# Mutations in a nanobody directed at an RNA 2',3'-cyclic phosphodiesterase

Target, an RNA 2',3'-cyclic phosphodiesterase from Actinomycetota: MTRAFISVPLPEMIRANLLELDRTQQGISWSPPGQWHITLQFFEDVDIKKVKELLLGMKAQGAVATIGPRVTRLGEEVLVVPVNGLSRLAEQVRSTMSPQSSGVSLPYVGHITLGRIKKIINADLEGVRIEGSFQVTELLLVESRGTPNGYSHSVVGSQRLV

Starting nanobody (VHH, 119 residues): QVQLQESGGGLVQPGGSLRLSCAASGFSLRYYVMSWVRQAPGEGREWVSTIANFDGTKYYADSVKGRFTIARDNVKNTLYLLMDSLKSDDTAVYYCARQDAKTMDLAYWGQGTQVTVSS

Modelled complex:
Amino acid sequence: MTRAFISVPLPEMIRANLLELDRTQQGISWSPPGQWHITLQFFEDVDIKKVKELLLGMKAQGAVATIGPRVTRLGEEVLVVPVNGLSRLAEQVRSTMSPQSSGVSLPYVGHITLGRIKKIINADLEGVRIEGSFQVTELLLVESRGTPNGYSHSVVGSQRLV
Amino acid sequence: QVQLQESGGGLVQPGGSLRLSCAASGFSLRYYVMSWVRQAPGEGREWVSTIANFDGTKYYADSVKGRFTIARDNVKNTLYLLMDSLKSDDTAVYYCARQDAKTMDLAYWGQGTQVTVSS
Repeated sequence: MTRAFISVPLPEMIRANLLELDRTQQGISWSPPGQWHITLQFFEDVDIKKVKELLLGMKAQGAVATIGPRVTRLGEEVLVVPVNGLSRLAEQVRSTMSPQSSGVSLPYVGHITLGRIKKIINADLEGVRIEGSFQVTELLLVESRGTPNGYSHSVVGSQRLV
Repeated sequence: QVQLQESGGGLVQPGGSLRLSCAASGFSLRYYVMSWVRQAPGEGREWVSTIANFDGTKYYADSVKGRFTIARDNVKNTLYLLMDSLKSDDTAVYYCARQDAKTMDLAYWGQGTQVTVSS
């Protein structure tokens, strides 16, 4: 049983836009830029072999992801960029990965997690303009493992979208 | 301490209206995705409506679209569910809930308020 997620990877151009944010500000624990992504489905504890089989058998059309327009918070401590356009794709993933006993079906609220605010000082990136859009053509299955320095991400499967 | 307190439920005839309130304390609603969920007797919980924190986009289950309106007042730190054209199928305990930012699962719940639609 494994902690994992289904991910939309960011194109180089979108990652480059995010890298222009001033990350020298203290009081924020930044996610490594190489780990920035959009999660479609999170699994706290899952049989990753089964999820990989389901992902590889999934037929879905791509979507246009639109990020922004501004850096904001999701919760009081998580710094994010909102993402729109992925609700249908996220629902197809959830439907494909769902066991028959899903209790509550929630709407998808897409985002890119940038980091966590550790101190309430000089965390003034909220409202900074970040915009972009891109065609989603690939989904990744990512295994997430805790390490002393954060989380290690390993891609263990992928599926190309039409 | 995070706390959610629902109110405004009651007995109403079919076609009637109610306004549910959910007072939040220990956190600011502004930053969280907030939902209403209901549970009828002998059934599982059913998602009703969600309001996104980013832009205030409102989502509704098909069973309530056009009849229910979710709203929030960030000054009063209160979430609302305005329910119109109520049907007997709307009879349930209604819960206000806060979504977890990482998992997007519902993490904190109120005690609920009973809505009964009966002639």

The target site comprised strand residues, including Thr39, Phe42, Thr72 to Gly75, Pro82, His111 and Arg116, and loop residues, including Arg3, Glu76 and Val104 to Gly110. All structures and changes in binding came from computation, not measurement.

Each mutant was made from, and compared with, the best nanobody so far, termed the reference. Numbering is sequential along each chain and follows no antibody scheme.

## F27S

All told, the F27S mutant was predicted to bind more weakly than the starting nanobody. In CDR1, Phe27 only grazed target Glu76, whereas Ser27 hydrogen-bonded to it. These contacts did not explain the decline, although the ring may have supported the shape of the loop. Phe27 was retained.

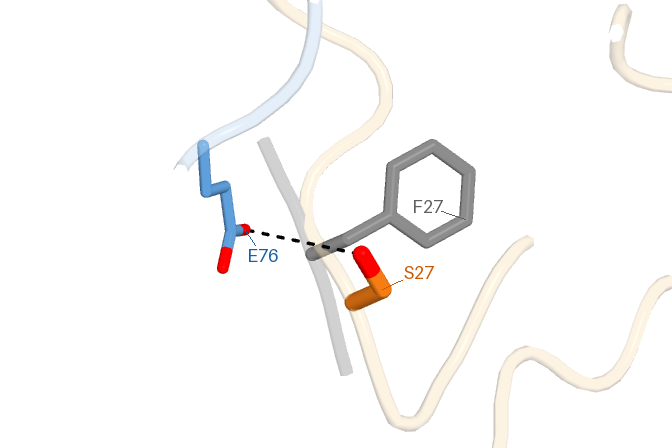
F27S beside target Glu76, with the old side chain gray, the new one orange and target residues blue. Dashes in these pictures mark polar contacts in a single prediction; the text follows the consensus of the predictions, so the two can differ.

## Q99L

Q99L was computed to be probably indistinguishable from the reference. Gln99 in CDR3 rested against target Leu106, which Leu99 hardly reached. Hydrophobicity alone apparently offered nothing here, and the mutation was dropped.

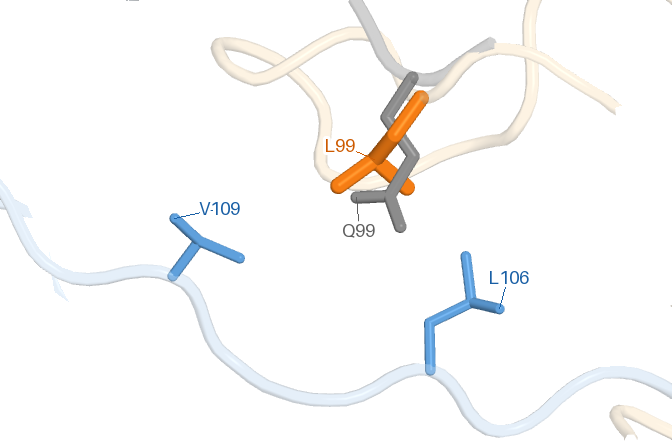
Q99L with target Leu106 and Val109.

## K102E

The predicted affinity of the K102E mutant appeared higher than that of the reference. Lys102 in CDR3 had placed a positive charge near target Arg3. Glu102 instead formed a salt bridge with that arginine and lay against target Phe42. Binder Ala101 also gained contact with target Val78 and a backbone hydrogen bond to target His111. Turning repulsion into attraction was the likely benefit, and this mutant became the reference.

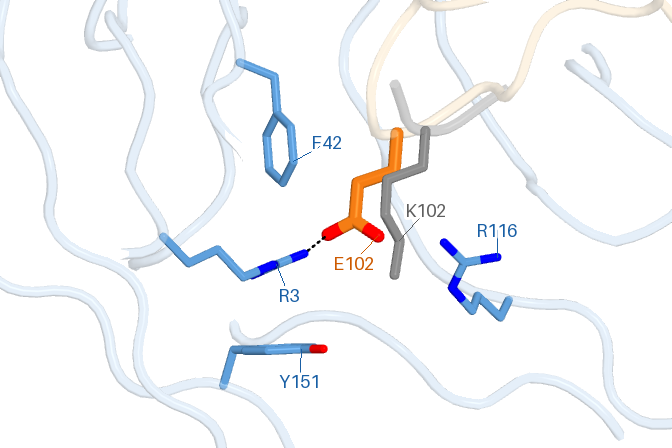
K102E with target Arg3, Phe42, Arg116 and Tyr151.

## A107D

After A107D, the modelled affinity was about the same. Neither alanine nor aspartate made lasting contact with the target from this CDR3 position, so the added charge presumably lacked a partner. Binder Met104 lost contact with target Thr39 at no evident cost. Ala107 was kept.

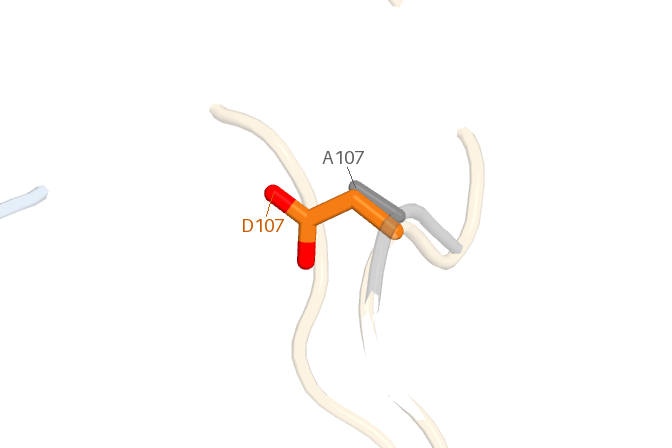
A107D, with no target residue near enough to be drawn.

## Y32I

The predicted effect of Y32I was reduced target engagement. Tyr32 in CDR1 lay against target Gly75 and Glu76 and hydrogen-bonded to the Glu76 backbone. Isoleucine, shorter and without a hydroxyl, kept only the Gly75 contact. Binder Tyr31 also lost its packing against target Glu76, suggesting a looser hold on this whole segment. The reference stood.

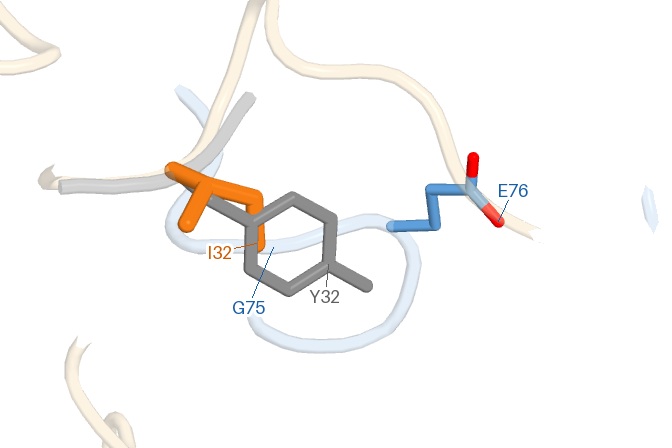
Y32I with target Gly75 and Glu76.

## Y59R

In silico, the affinity of the Y59R mutant declined relative to the reference. Both side chains reached target Pro107 from CDR2, but an aromatic face generally suits a proline ring better than a flexible, charged chain does. That difference may have mattered, although contacts were also gained and lost elsewhere. Tyr59 was retained.

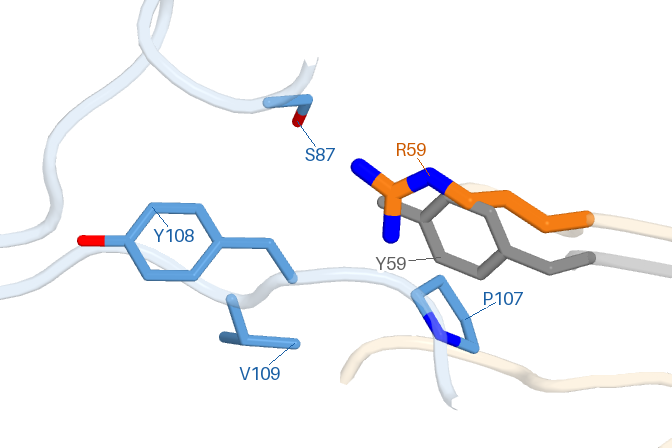
Y59R with target Ser87, Pro107, Tyr108 and Val109.

## V33L and N53S

Overall, the V33L/N53S mutant was predicted to bind much as the reference did. Leu33 in CDR1 kept the valine's contact with target Val109 and added target Leu74. In CDR2, Ser53 lost the hydrogen bond from Asn53 to the backbone of target Arg73. A gain and a loss may have cancelled, but neither mutation was examined alone. Neither was carried forward.

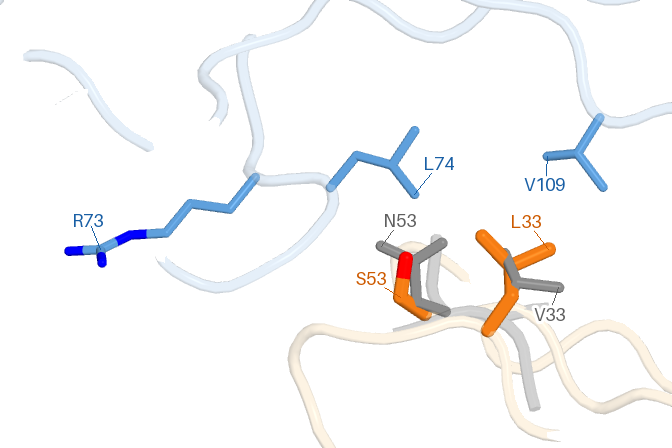
V33L and N53S with target Arg73, Leu74 and Val109.

## M104I

M104I was flagged by the predictions as probably binding far more loosely than the reference. Met104 in CDR3 nestled among target Thr39, Gln41, Tyr108 and His111, whereas Ile104 merely brushed Thr39 and Tyr108. The shorter, β-branched isoleucine seemed unable to follow methionine's flexible path between these residues. Met104 was kept.

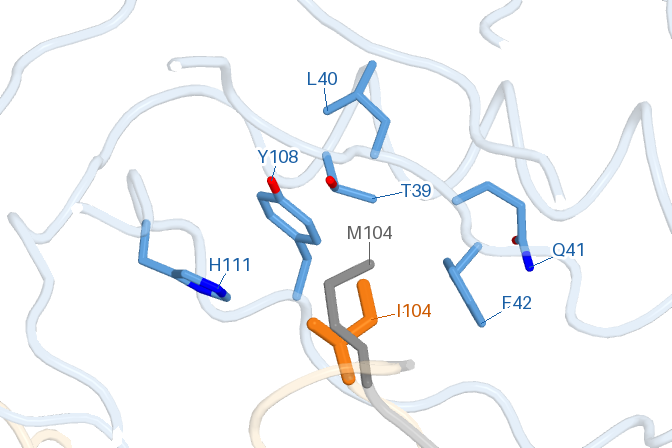
M104I with target Thr39, Leu40, Gln41, Phe42, Tyr108 and His111.

## F54L and E102D

The computed affinity of the F54L/E102D mutant seemed lower than that of the reference. Phe54 in CDR2 covered target Thr72, Leu74, Val80, Pro82, Val109 and His111, of which leucine kept only Leu74, Pro82 and Val109. Asp102 formed a salt bridge with target Arg116 but gave up the glutamate's contacts with target Arg3 and Phe42. Either smaller side chain could have been responsible, and both mutations were discarded.

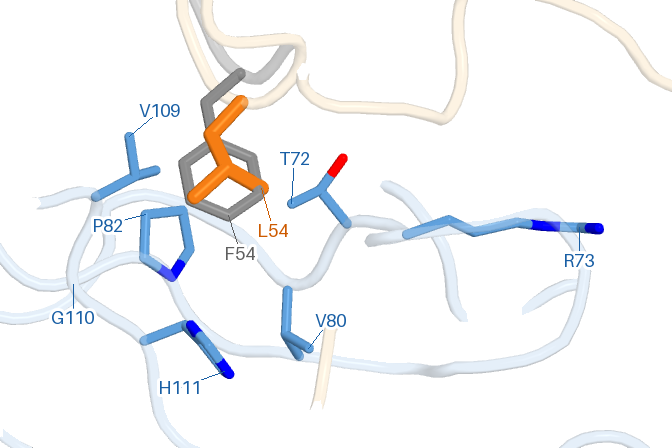
F54L with target Thr72, Arg73, Val80, Pro82, Val109, Gly110 and His111.

## Y31K and F54W

After Y31K and F54W, the predicted affinity was far lower. Lys31 in CDR1 preserved the main-chain hydrogen bond with target Gly75 and added a salt bridge to target Glu76, but lost the tyrosine's contact with target Arg73. The backbone of binder Ser28 no longer bonded to target Glu76. Trp54 touched the same residues as Phe54. Either the missing ring at position 31 or the extra bulk at 54 may have been costly. Neither mutation was kept.

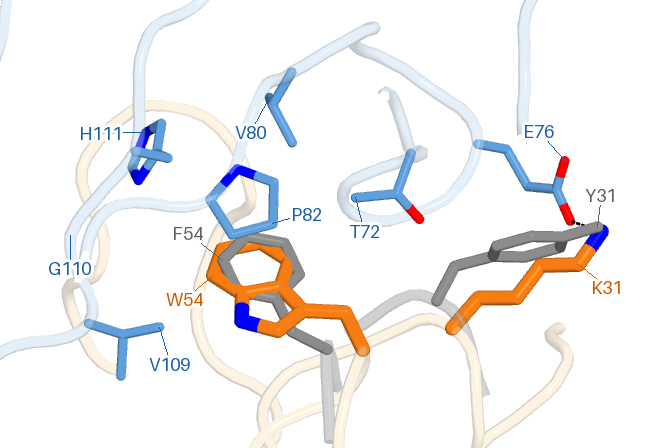
F54W and Y31K with target Thr72, Glu76, Val80, Pro82, Val109, Gly110 and His111.

## A52L and M104Q

With A52L and M104Q, modelled target engagement was comparable to that of the reference. Leu52 in CDR2 settled against target Val109, which alanine had scarcely reached. Gln104 lost the methionine's contacts with target Thr39, Gln41 and His111, but kept Tyr108, touched Val109 and hydrogen-bonded to its backbone. Unbranched glutamine may have fitted better than isoleucine, or Leu52 may have offset a loss. The pair was not adopted.

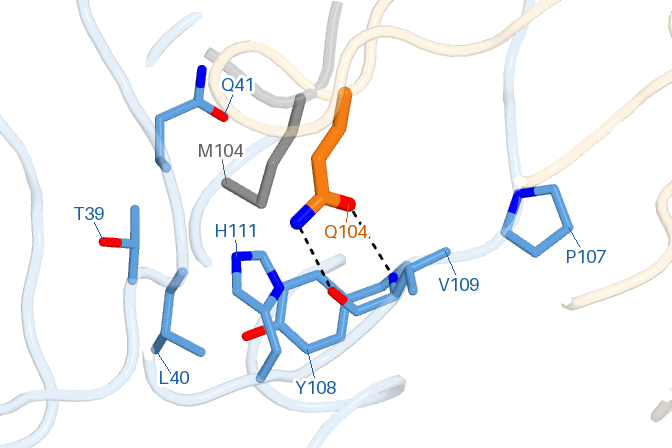
M104Q with target Thr39, Leu40, Gln41, Pro107, Tyr108, Val109 and His111.

## V33W and N53Y

In silico, the affinity of the V33W/N53Y mutant fell far below that of the reference. Trp33, despite its size, contacted only target Val109, as valine had. Tyr53 leaned on target Arg73 and hydrogen-bonded to target Glu126, but lost the bond to the Arg73 backbone. Binder Phe54 and Ala101 both lost contact with target His111. The added rings may have crowded the interface, though their effects could not be separated. The reference was unchanged.

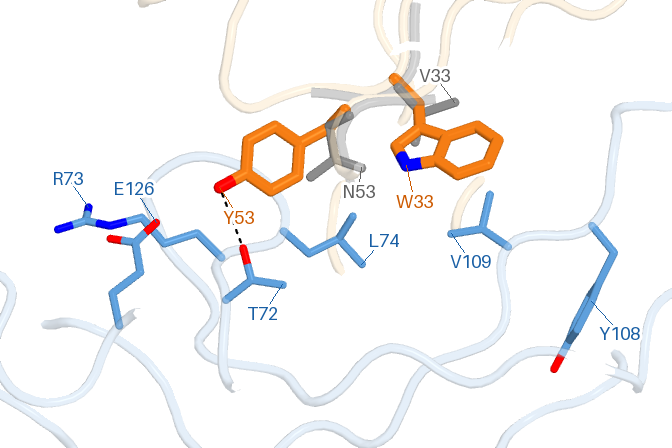
N53Y and V33W with target Thr72, Arg73, Leu74, Tyr108, Val109 and Glu126.

## A52L and Q99W

All told, the A52L/Q99W mutant was predicted to bind more strongly. In the reference, Ala52 and Gln99 only skimmed target Val109 and Leu106, respectively. Leu52 and Trp99 both pressed against target Val109, and fuller burial of that valine plausibly outweighed the loss of binder Ala101's contacts with target Val78 and His111. Neither mutation was tested singly, so the credit belonged to the pair. Both joined K102E in the new reference.

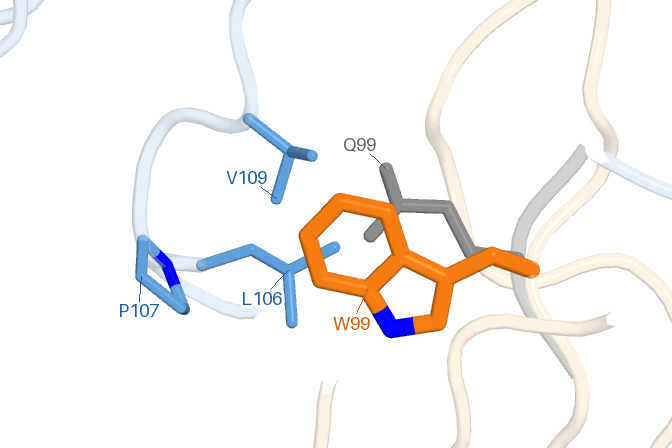
Q99W with target Leu106, Pro107 and Val109.

## F54Y

F54Y was flagged by the predictions as probably binding more tightly than the reference. Tyr54 kept the phenylalanine's contacts with target Thr72, Leu74 and Pro82, lost those with Val80 and Val109, and showed no new hydrogen bond. The contacts therefore did not account for the gain. This mutant became the reference.

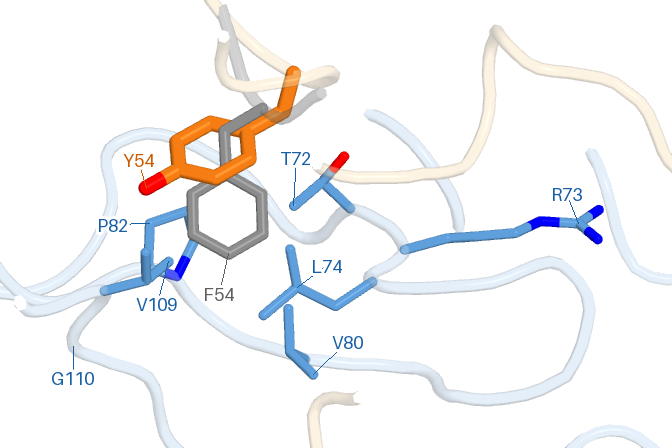
F54Y with target Thr72, Arg73, Leu74, Val80, Pro82, Val109 and Gly110.

## N53W

The modelled affinity of the N53W mutant appeared lower than that of the reference. Like asparagine, Trp53 bonded to the backbone of target Arg73. It also hydrogen-bonded to target Thr72 and spread over Leu74, Val80, Pro82 and Val109. However, binder Tyr54 and Trp99 both lost contact with target Leu74, suggesting that the indole displaced neighbours already serving that surface. Asn53 was retained.

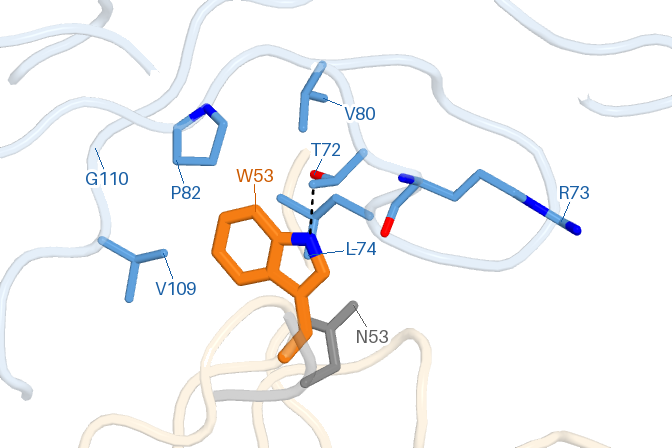
N53W with target Thr72, Arg73, Leu74, Val80, Pro82, Val109 and Gly110.

## Y54P

After Y54P, the predicted affinity was lower. Tyr54 had covered target Thr72, Leu74 and Pro82, whereas proline made only glancing contact with Thr72. Removing the aromatic ring probably left this largely nonpolar patch uncovered, and proline may also have constrained CDR2. Tyr54 was kept.

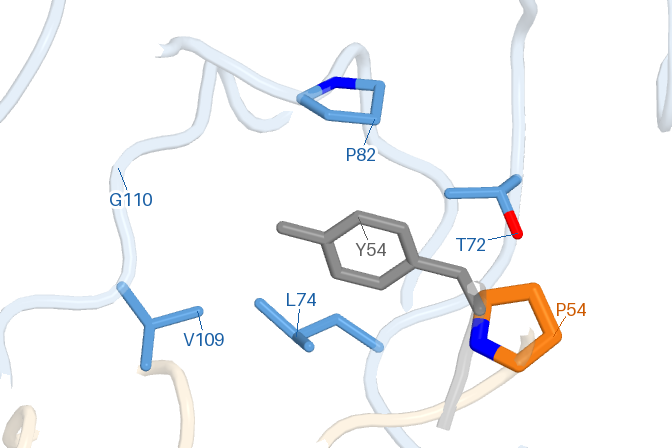
Y54P with target Thr72, Leu74, Pro82, Val109 and Gly110.

## A52L, F54Y, Q99W and K102E combined

The best design overall carried these four mutations: QVQLQESGGGLVQPGGSLRLSCAASGFSLRYYVMSWVRQAPGEGREWVSTILNYDGTKYYADSVKGRFTIARDNVKNTLYLLMDSLKSDDTAVYYCARWDAETMDLAYWGQGTQVTVSS

Its predicted binding was far better than that of the starting nanobody, and its interface was modelled with confidence.

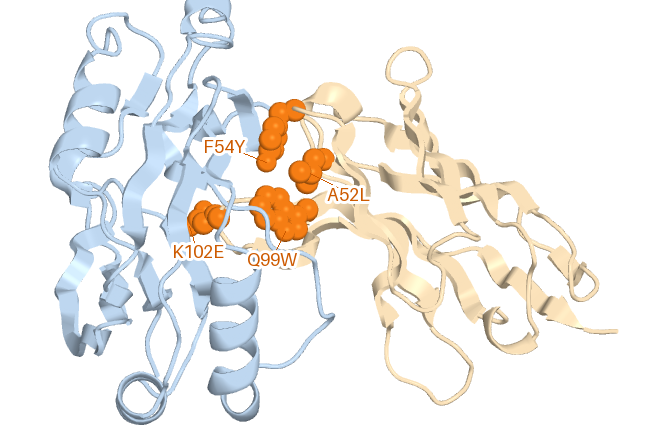
The whole final complex, with the target pale blue, the binder pale orange and side chains that differ from the start as orange spheres.

## What the predictions favored

In CDR3, the predictions favored glutamate at binder position 102, which paired with target Arg3 and Arg116 in the final design. They also favored a long, unbranched side chain at 104, where methionine reached target Thr39, Tyr108 and His111.

The surface around target Leu74, Pro82 and Val109 was best served by binder Leu52 and Trp99 together, with an aromatic residue, preferably tyrosine, at 54. Binder Tyr31, Tyr32 and Asn53 held the target backbone from Arg73 to Glu76, while binder Trp47 and Tyr59 covered target Pro107.

The predictions disfavored lysine at binder position 102, isoleucine at 104, proline at 54, and the nonaromatic replacements tried at 27, 32 and 59. Large rings at 53 and the Y31K/F54W pair also fared poorly. Added hydrogen bonds or packing did not guarantee better predicted binding, particularly when neighbouring residues lost contacts in exchange.